# Mutating a minibinder against dihydrodipicolinate reductase

The starting design was a 65-residue helical minibinder, set against the strands and loops of a dihydrodipicolinate reductase sequence from Aliiroseovarius, possibly a single domain of the protein. All structures and binding outcomes here were computed, not measured.

Target sequence: MFHKLTGFFAATATLALMTGAAAAEDWSRIQTEEAFKGLAVGPVWHFSSGTQEAFEDGTLTGHVPGYGNFRGTWEWRDEMYCRKIDFYEVDKKGDDCLIIEAQGNEIRITRNLGKGKSYTARLQPKE

Starting binder sequence: MDKEKLKRLIRKFKEVDNSGSGVVVVEELMEIISQLFEVVKGDPEALKALQDPKKARAYMRKVLQ

Backbone model:
Amino acid sequence: MFHKLTGFFAATATLALMTGAAAAEDWSRIQTEEAFKGLAVGPVWHFSSGTQEAFEDGTLTGHVPGYGNFRGTWEWRDEMYCRKIDFYEVDKKGDDCLIIEAQGNEIRITRNLGKGKSYTARLQPKE
Amino acid sequence: MDKEKLKRLIRKFKEVDNSGSGVVVVEELMEIISQLFEVVKGDPEALKALQDPKKARAYMRKVLQ
């Protein structure tokens, strides 16, 4: 057994104890395709009012209320999630590379090669 | 319902929707739509309209008239 409580308690207690401290930043940047796949490929990404899902084969789907469903492709390039999307119900397209950061069951994406705005999604595993 | 905030959000939606390069800013749309839902949450027909791509634009056009 070893100090046993260490991993569990440290993670939980750290969250509880460190939330009272100024400026503990615990988002971790995802730098490799393997790490991205292990974290974010499979689960549904729940943003404030829309969803996205990335698949192992380099495809993606999602939904934005008022725009409808979208589909597209992604690749890991330059330590970023680069994707092209098509809102085929309203004939609009998007193209961007995003920095991905992780914290618990959440990701934070930062648009425009990491120079744009950041958005957070909750990861919901599928059955 | 805060009609001025509603109109301001709809104008911002249209600006993002019609941005010059033809590039859609997906996450900004999701954020704007979330705020629109908060403004109209007491109006079930508005909520229903904003979820349907065809009805959402008609609703927004009516509001800005």

The binder's second helix lay across the target, with Val26 on target Phe70, Ile85 and Phe87, and Met30 on target Phe47, Gly50, Val64 and Phe70. Binder Glu27 formed salt bridges with target Arg83 and Arg111. Target Tyr67 met binder Phe13, Asp17, Val24, Leu29 and Pro53, while the third and fourth helices hydrogen-bonded to the backbone of target Gly66.

Each candidate was made from the best design so far and compared with it.

## Candidate 1: leucine 29 to isoleucine, glutamine 51 to tyrosine

Mutating leucine 29 to isoleucine and glutamine 51 to tyrosine gave a large predicted loss, with no reliable pose. In the second helix, Leu29 had rested on target Tyr67; in the third, Gln51 had only grazed target Pro65 and Gly66. Isoleucine's branching near the backbone or tyrosine's bulk may have spoiled the fit.

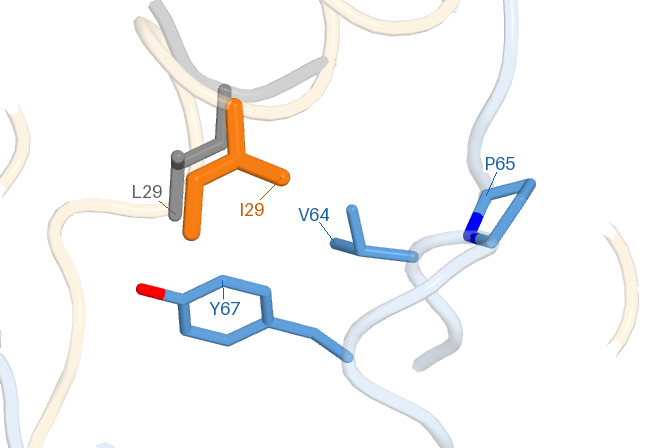
Leucine 29 to isoleucine, overlaid on the earlier pose near target Val64, Pro65 and Tyr67, with the old side chain gray, the new one orange and target residues blue. Only one of the repeated predictions is pictured each time, with dashes for its possible hydrogen bonds; the discussion ignores those that don't recur across predictions.

## Candidate 2: glutamate 27 to glutamine, leucine 50 to tyrosine

With glutamate 27 changed to glutamine and leucine 50 to tyrosine, the predicted loss was large and the binder's placement uncertain. Glutamine lacks the charge that had paired with target Arg83 and Arg111. Leu50, in the third helix, had bonded to target Gly66 through its backbone, which a bulkier side chain might have displaced.

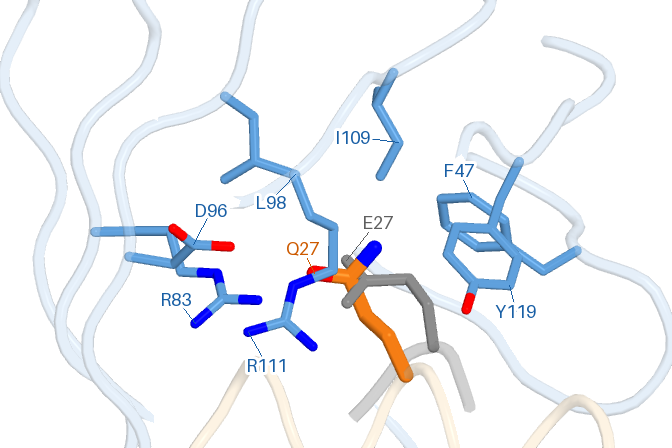
Glutamate 27 to glutamine, overlaid on the earlier pose near target Arg83, Arg111 and Tyr119.

## Candidate 3: glutamate 27 to aspartate, isoleucine 33 to threonine

Two second-helix mutations, glutamate 27 to aspartate and isoleucine 33 to threonine, brought a large predicted loss and no dependable pose. Aspartate kept the charge but may have fallen short of the target's arginines. Threonine offered less nonpolar surface where Ile33 had touched target Ser49 and Pro65.

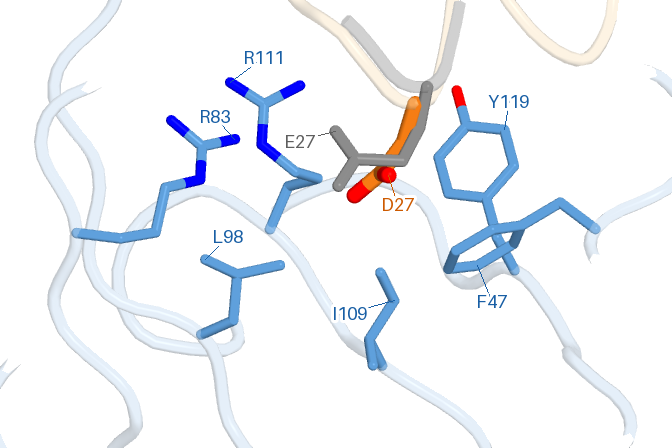
Glutamate 27 to aspartate, with target Arg83, Arg111 and Tyr119.

## Candidate 4: glutamate 27 to glutamine

On its own, glutamate 27 to glutamine caused a large predicted loss, leaving the pose unresolved. The side chains are nearly the same size, so the missing charge beside target Arg83 and Arg111 was the likely cause. This mutation was enough to account for candidate 2.

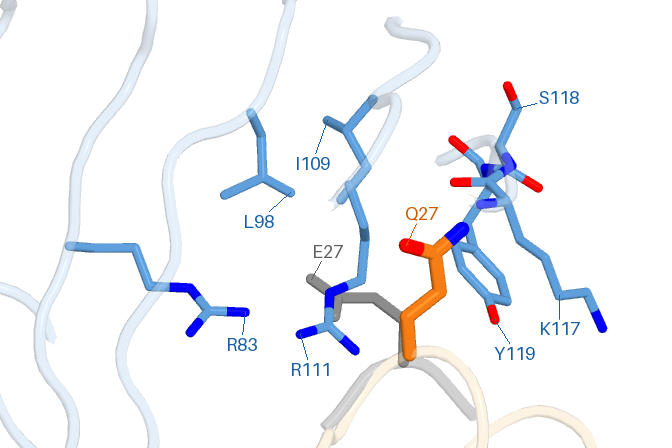
Glutamate 27 to glutamine, overlaid on the earlier pose near target Arg83, Ile109 and Arg111.

## Candidate 5: leucine 50 to glycine

A large predicted loss followed leucine 50 to glycine, and no convincing complex emerged. Glycine could still make the backbone hydrogen bond to target Gly66, so the contacts did not explain this. Leucine may have held the third helix in shape, a role neither glycine nor tyrosine would reproduce.

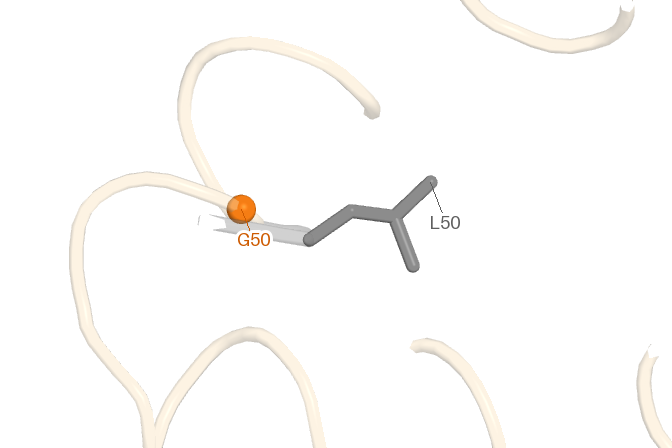
Leucine 50 to glycine, overlaid on the earlier pose, with no target residue near enough to draw.

## Candidate 6: serine 19 to glycine, valine 25 to serine

Serine 19 to glycine with valine 25 to serine produced a large predicted loss, without a settled pose. Ser19, in the first helix, had made no lasting target contact, while Val25, in the following loop, had leaned on target Arg111. Glycine may have loosened the helix, or serine may have been too small to cover the arginine.

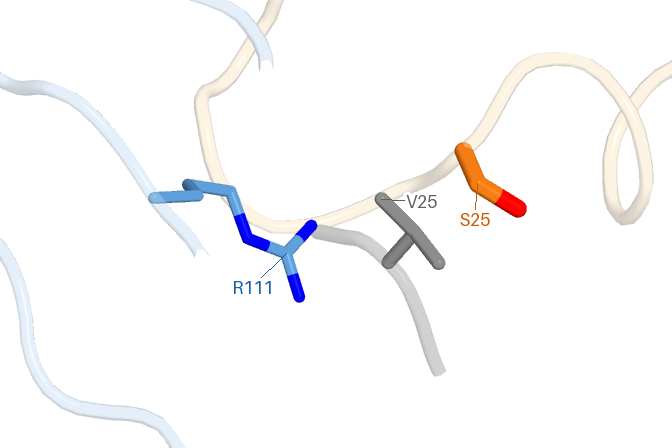
Valine 25 to serine, with target Arg111.

## Candidate 7: valine 25 to glutamate, glutamate 31 to alanine

Changing valine 25 to glutamate and glutamate 31 to alanine led to a large predicted loss, and the binder could not be placed reliably. An acid near target Arg111 might have seemed complementary, but it could also have repelled binder Glu27. Alanine removed most of a second-helix side chain that had lain against target Tyr119.

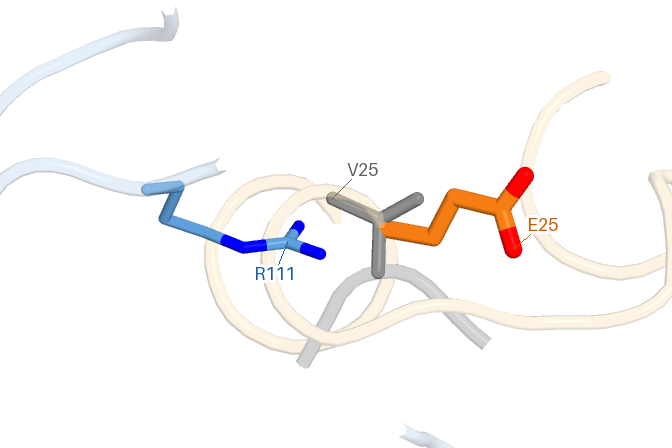
Valine 25 to glutamate, overlaid on the earlier pose beside target Arg111.

## Candidate 8: valine 26 to isoleucine, isoleucine 33 to phenylalanine

Valine 26 to isoleucine and isoleucine 33 to phenylalanine, both in the second helix, gave a predicted gain. Ile26 kept target Phe70, Ile85 and Phe87 and also reached Val64. Phe33 lay on target Pro65 and Gly66, where isoleucine had met Ser49 and Pro65. Fuller packing of the hydrophobic patch, a ring against the loop, or both may have helped. Both mutations were carried forward.

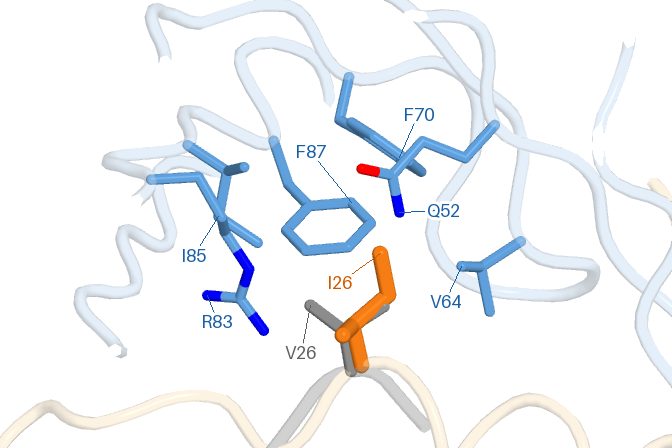
Valine 26 to isoleucine, with target Val64, Phe70, Ile85 and Phe87.

## Candidate 9: valine 23 to proline

Valine 23 to proline, in the loop before the second helix, yielded a large predicted gain. Valine had merely brushed target Lys93, Asp95 and Arg111, whereas proline sat against Gly94. Binder Glu31 gained contact with target Tyr119, but Ile26 left target Val64 and Glu27 stopped packing against Arg111. These modest shifts hardly explained the gain; proline may have stiffened the loop in a suitable shape. It was kept.

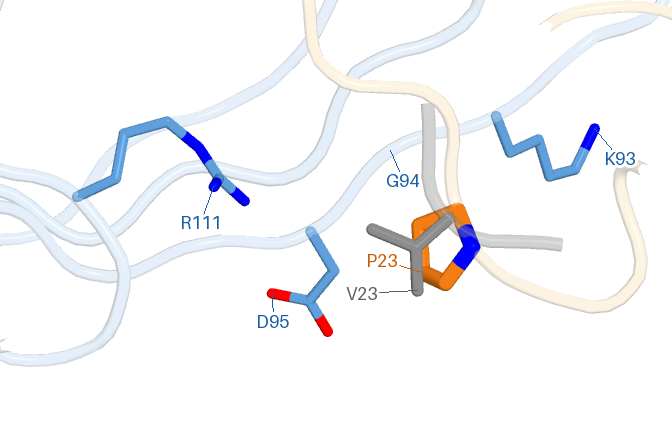
Valine 23 to proline, with target Lys93, Gly94, Asp95 and Arg111.

## Candidate 10: isoleucine 26 to glutamate, methionine 30 to valine

The pair isoleucine 26 to glutamate and methionine 30 to valine gave a large predicted loss and no credible pose. Glutamate put a charge against target Phe70, Ile85 and Phe87, although Arg83 was nearby. Valine probably could not span target Phe47, Gly50, Thr51 and Val64 as methionine had.

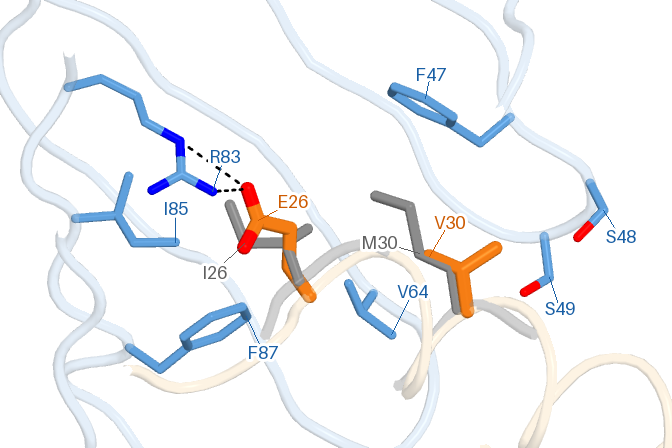
Isoleucine 26 to glutamate and methionine 30 to valine, with target Phe47, Val64, Ile85 and Phe87.

## Candidate 11: valine 24 to glutamine, valine 25 to asparagine

In the loop, valine 24 to glutamine and valine 25 to asparagine brought a predicted gain. Val24 had touched target Phe87 and Lys92 and bonded to the Lys93 backbone. Gln24 instead lay on target Gly94, its backbone hydrogen-bonding to Arg83 and Arg111. Asn25 kept the packing on target Arg111 and added a hydrogen bond.

Binder Pro23 moved from target Gly94 onto Tyr67, Phe87 and Lys92. The loop appeared to have reseated, with proline covering the aromatic rings and polar groups meeting the arginines. Both mutations were retained.

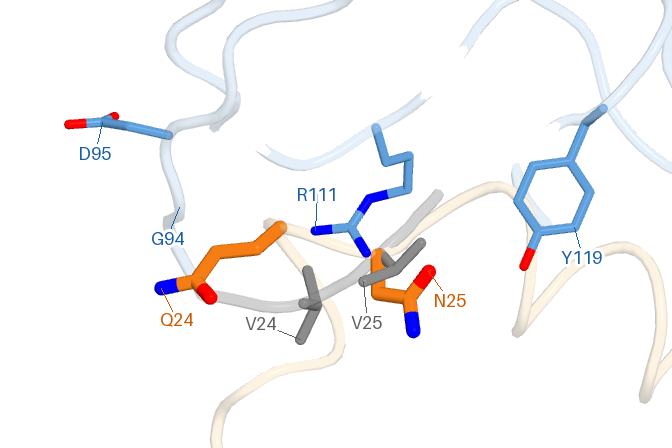
Valine 24 to glutamine and valine 25 to asparagine, with the old binder overlaid on the new pose near target Gly94 and Arg111.

## Candidate 12: phenylalanine 33 to methionine, phenylalanine 37 to arginine

A predicted loss came with phenylalanine 33 to methionine and phenylalanine 37 to arginine. Met33 still touched target Pro65 and Gly66, but Arg37, further along the second helix, gave up phenylalanine's hold on Ser49 and Pro65. Binder Ile26 and Leu29 also left target Val64. Flat rings probably covered these loops better than flexible chains did.

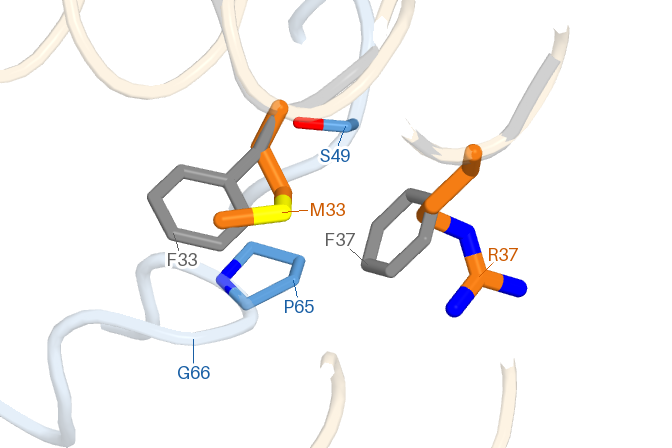
Phenylalanine 33 to methionine and phenylalanine 37 to arginine, with target Ser49, Pro65 and Gly66.

## Candidate 13: aspartate 17 to leucine, leucine 29 to lysine

Aspartate 17 to leucine with leucine 29 to lysine resulted in a predicted loss. In the first helix, Leu17 still touched target Tyr67 but lacked aspartate's hydrogen bond to it and salt bridge to Lys92. Lys29 kept target Tyr67 and lost Val64, while binder Pro23 left target Tyr67 and Phe87. Either the missing acid or the charge on a nonpolar surface could have been responsible.

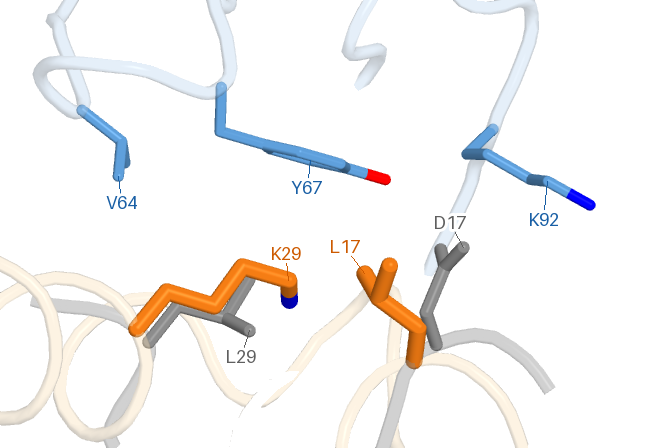
Aspartate 17 to leucine and leucine 29 to lysine, with target Val64, Tyr67 and Lys92.

## Candidate 14: leucine 29 to alanine

Trimming leucine 29 to alanine gave a predicted loss. Alanine reached target Tyr67 but no longer Val64. Binder Asp17 and Pro23 stopped packing on that tyrosine, although Gln24 gained a hydrogen bond to it. Leucine seemed both to fill space and to support the neighboring contacts.

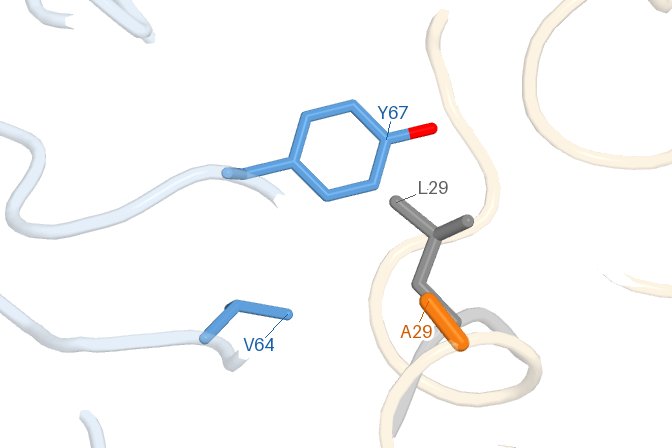
Leucine 29 to alanine, with target Val64 and Tyr67.

## Candidate 15: alanine 56 to leucine

Alanine 56 to leucine, in the fourth helix, left predicted binding essentially unchanged. Leucine reached target Gly66, where alanine had made no lasting contact. However, binder Arg57 lost its hydrogen bond to that glycine and its contact with target Tyr67, and Pro53 left target Gly68. The changes may have cancelled, and the mutation was not kept.

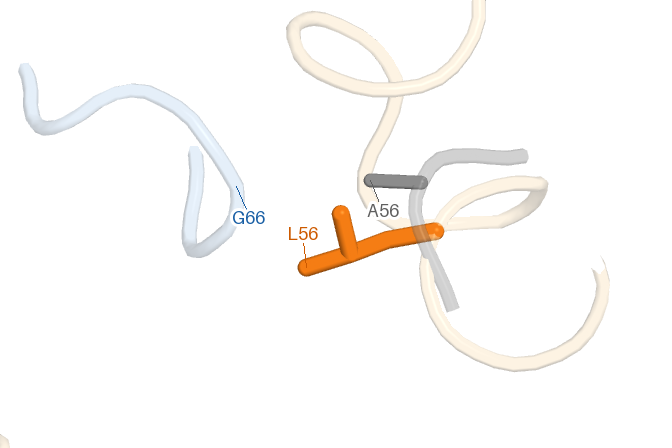
Alanine 56 to leucine, with target Gly66.

## Candidate 16: aspartate 17 to tryptophan, glutamate 27 to methionine

For aspartate 17 to tryptophan with glutamate 27 to methionine, the predicted loss was large and no trustworthy pose remained. Methionine might have matched glutamate's packing on target Phe47, Ile109 and Tyr119, but not its salt bridge to Arg83. Tryptophan replaced the acid paired with target Lys92 with a bulky ring. Losing either charge could have mattered.

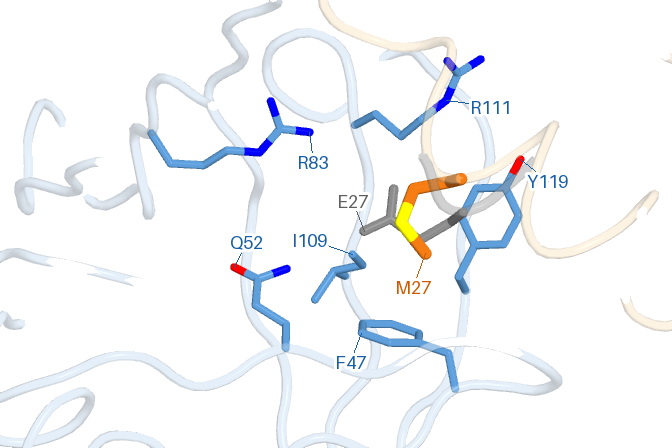
Glutamate 27 to methionine, with target Phe47, Arg83, Ile109 and Tyr119.

## Candidate 17: leucine 29 to phenylalanine, proline 53 to threonine

Leucine 29 to phenylalanine and proline 53 to threonine together gave a predicted loss. Phe29 retained target Val64 and Tyr67. In the fourth helix, Thr53 stayed on target Tyr67 but traded proline's packing on Gly66, Gly68 and Val90 for hydrogen bonds to Glu89 and the Gly68 backbone. Binder Pro23 and Arg57 both left target Tyr67, suggesting that the new bonds did not repay a poorer fit around that ring.

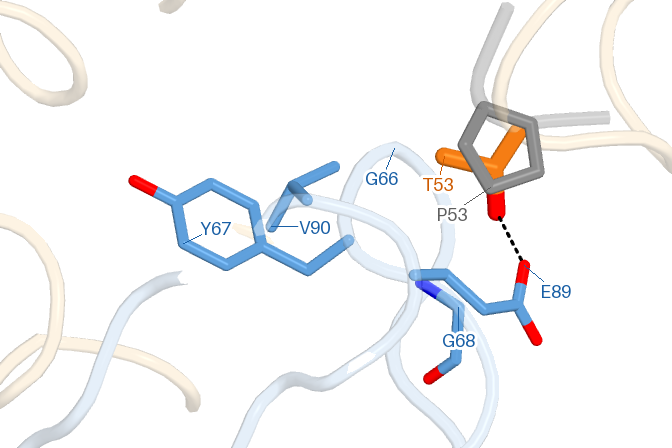
Proline 53 to threonine, with target Gly66, Tyr67, Gly68, Glu89 and Val90.

## Candidate 18: glycine 22 to aspartate, isoleucine 26 to threonine

Mutating glycine 22 to aspartate and isoleucine 26 to threonine produced a predicted loss. Position 22, in the loop, stayed peripheral, grazing target Lys93 and Gly94 instead of Tyr67. Thr26 kept target Phe70 and Phe87 but lost Val64, Arg83 and Ile85, and binder Asn25 lost its hydrogen bond to target Arg111. Threonine probably underfilled the hydrophobic patch, though aspartate may also have reshaped the loop.

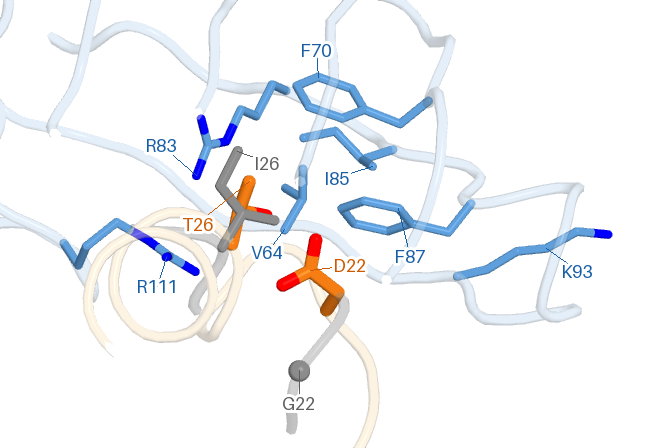
Glycine 22 to aspartate and isoleucine 26 to threonine, with target Val64, Phe70, Ile85, Phe87 and Lys93.

## Candidate 19: glutamate 27 to arginine, methionine 30 to leucine

Glutamate 27 to arginine with methionine 30 to leucine gave a large predicted loss and an undetermined pose. Arginine placed a positive charge where glutamate had paired with target Arg83, so repulsion was likely. Branched leucine may also have fitted poorly in methionine's place between target Phe47 and Val64.

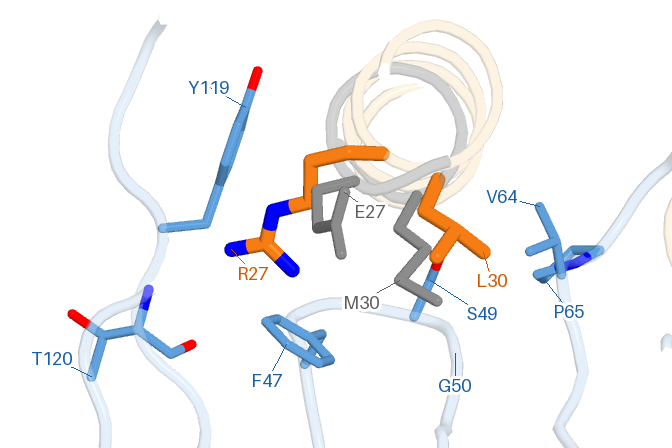
Glutamate 27 to arginine and methionine 30 to leucine, overlaid on the earlier pose near target Phe47, Val64 and Tyr119.

## The final design

Candidate 11 was the best overall, with a confidently modelled interface and a large predicted gain over the start. It carried valine 23 to proline, valine 24 to glutamine, valine 25 to asparagine, valine 26 to isoleucine and isoleucine 33 to phenylalanine.

Final binder sequence: MDKEKLKRLIRKFKEVDNSGSGPQNIEELMEIFSQLFEVVKGDPEALKALQDPKKARAYMRKVLQ

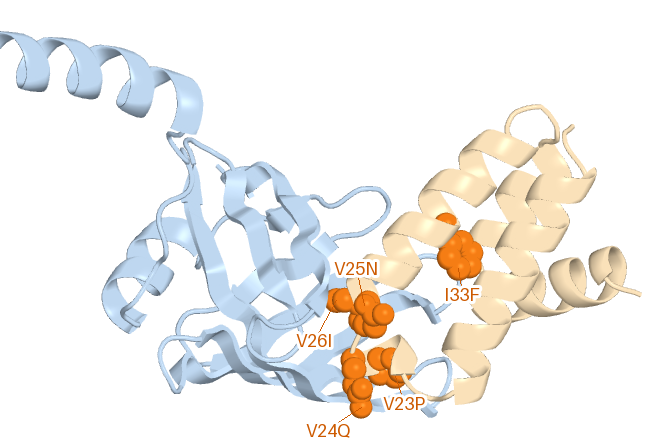
The final complex, with the target pale blue, the binder pale orange and side chains that differ from the start as orange spheres.

## What this target wants from a binder

The predictions favored glutamate at binder position 27, facing target Arg83, with nonpolar side chains around it. These were isoleucine at 26 on target Phe70, Ile85 and Phe87, leucine at 29 on Val64 and Tyr67, and methionine at 30 between Phe47 and Val64. In the preceding loop, they favored proline at 23, followed by glutamine and asparagine near the target's arginines.

Around the target's Pro65 to Gly68 loop, the preferred designs had phenylalanines at binder positions 33 and 37, leucine at 50 and proline at 53. Binder Asp17 linked target Tyr67 and Lys92. Apart from those at 23, 27, 29 and 50, these preferences rested on paired mutations and were less certain.

The predictions argued against neutralizing, shortening or reversing the acid at 27, replacing leucine 29 or 50, and putting small or charged side chains on the hydrophobic patch. Added contacts brought no predicted gain when they came at the expense of packing around target Tyr67.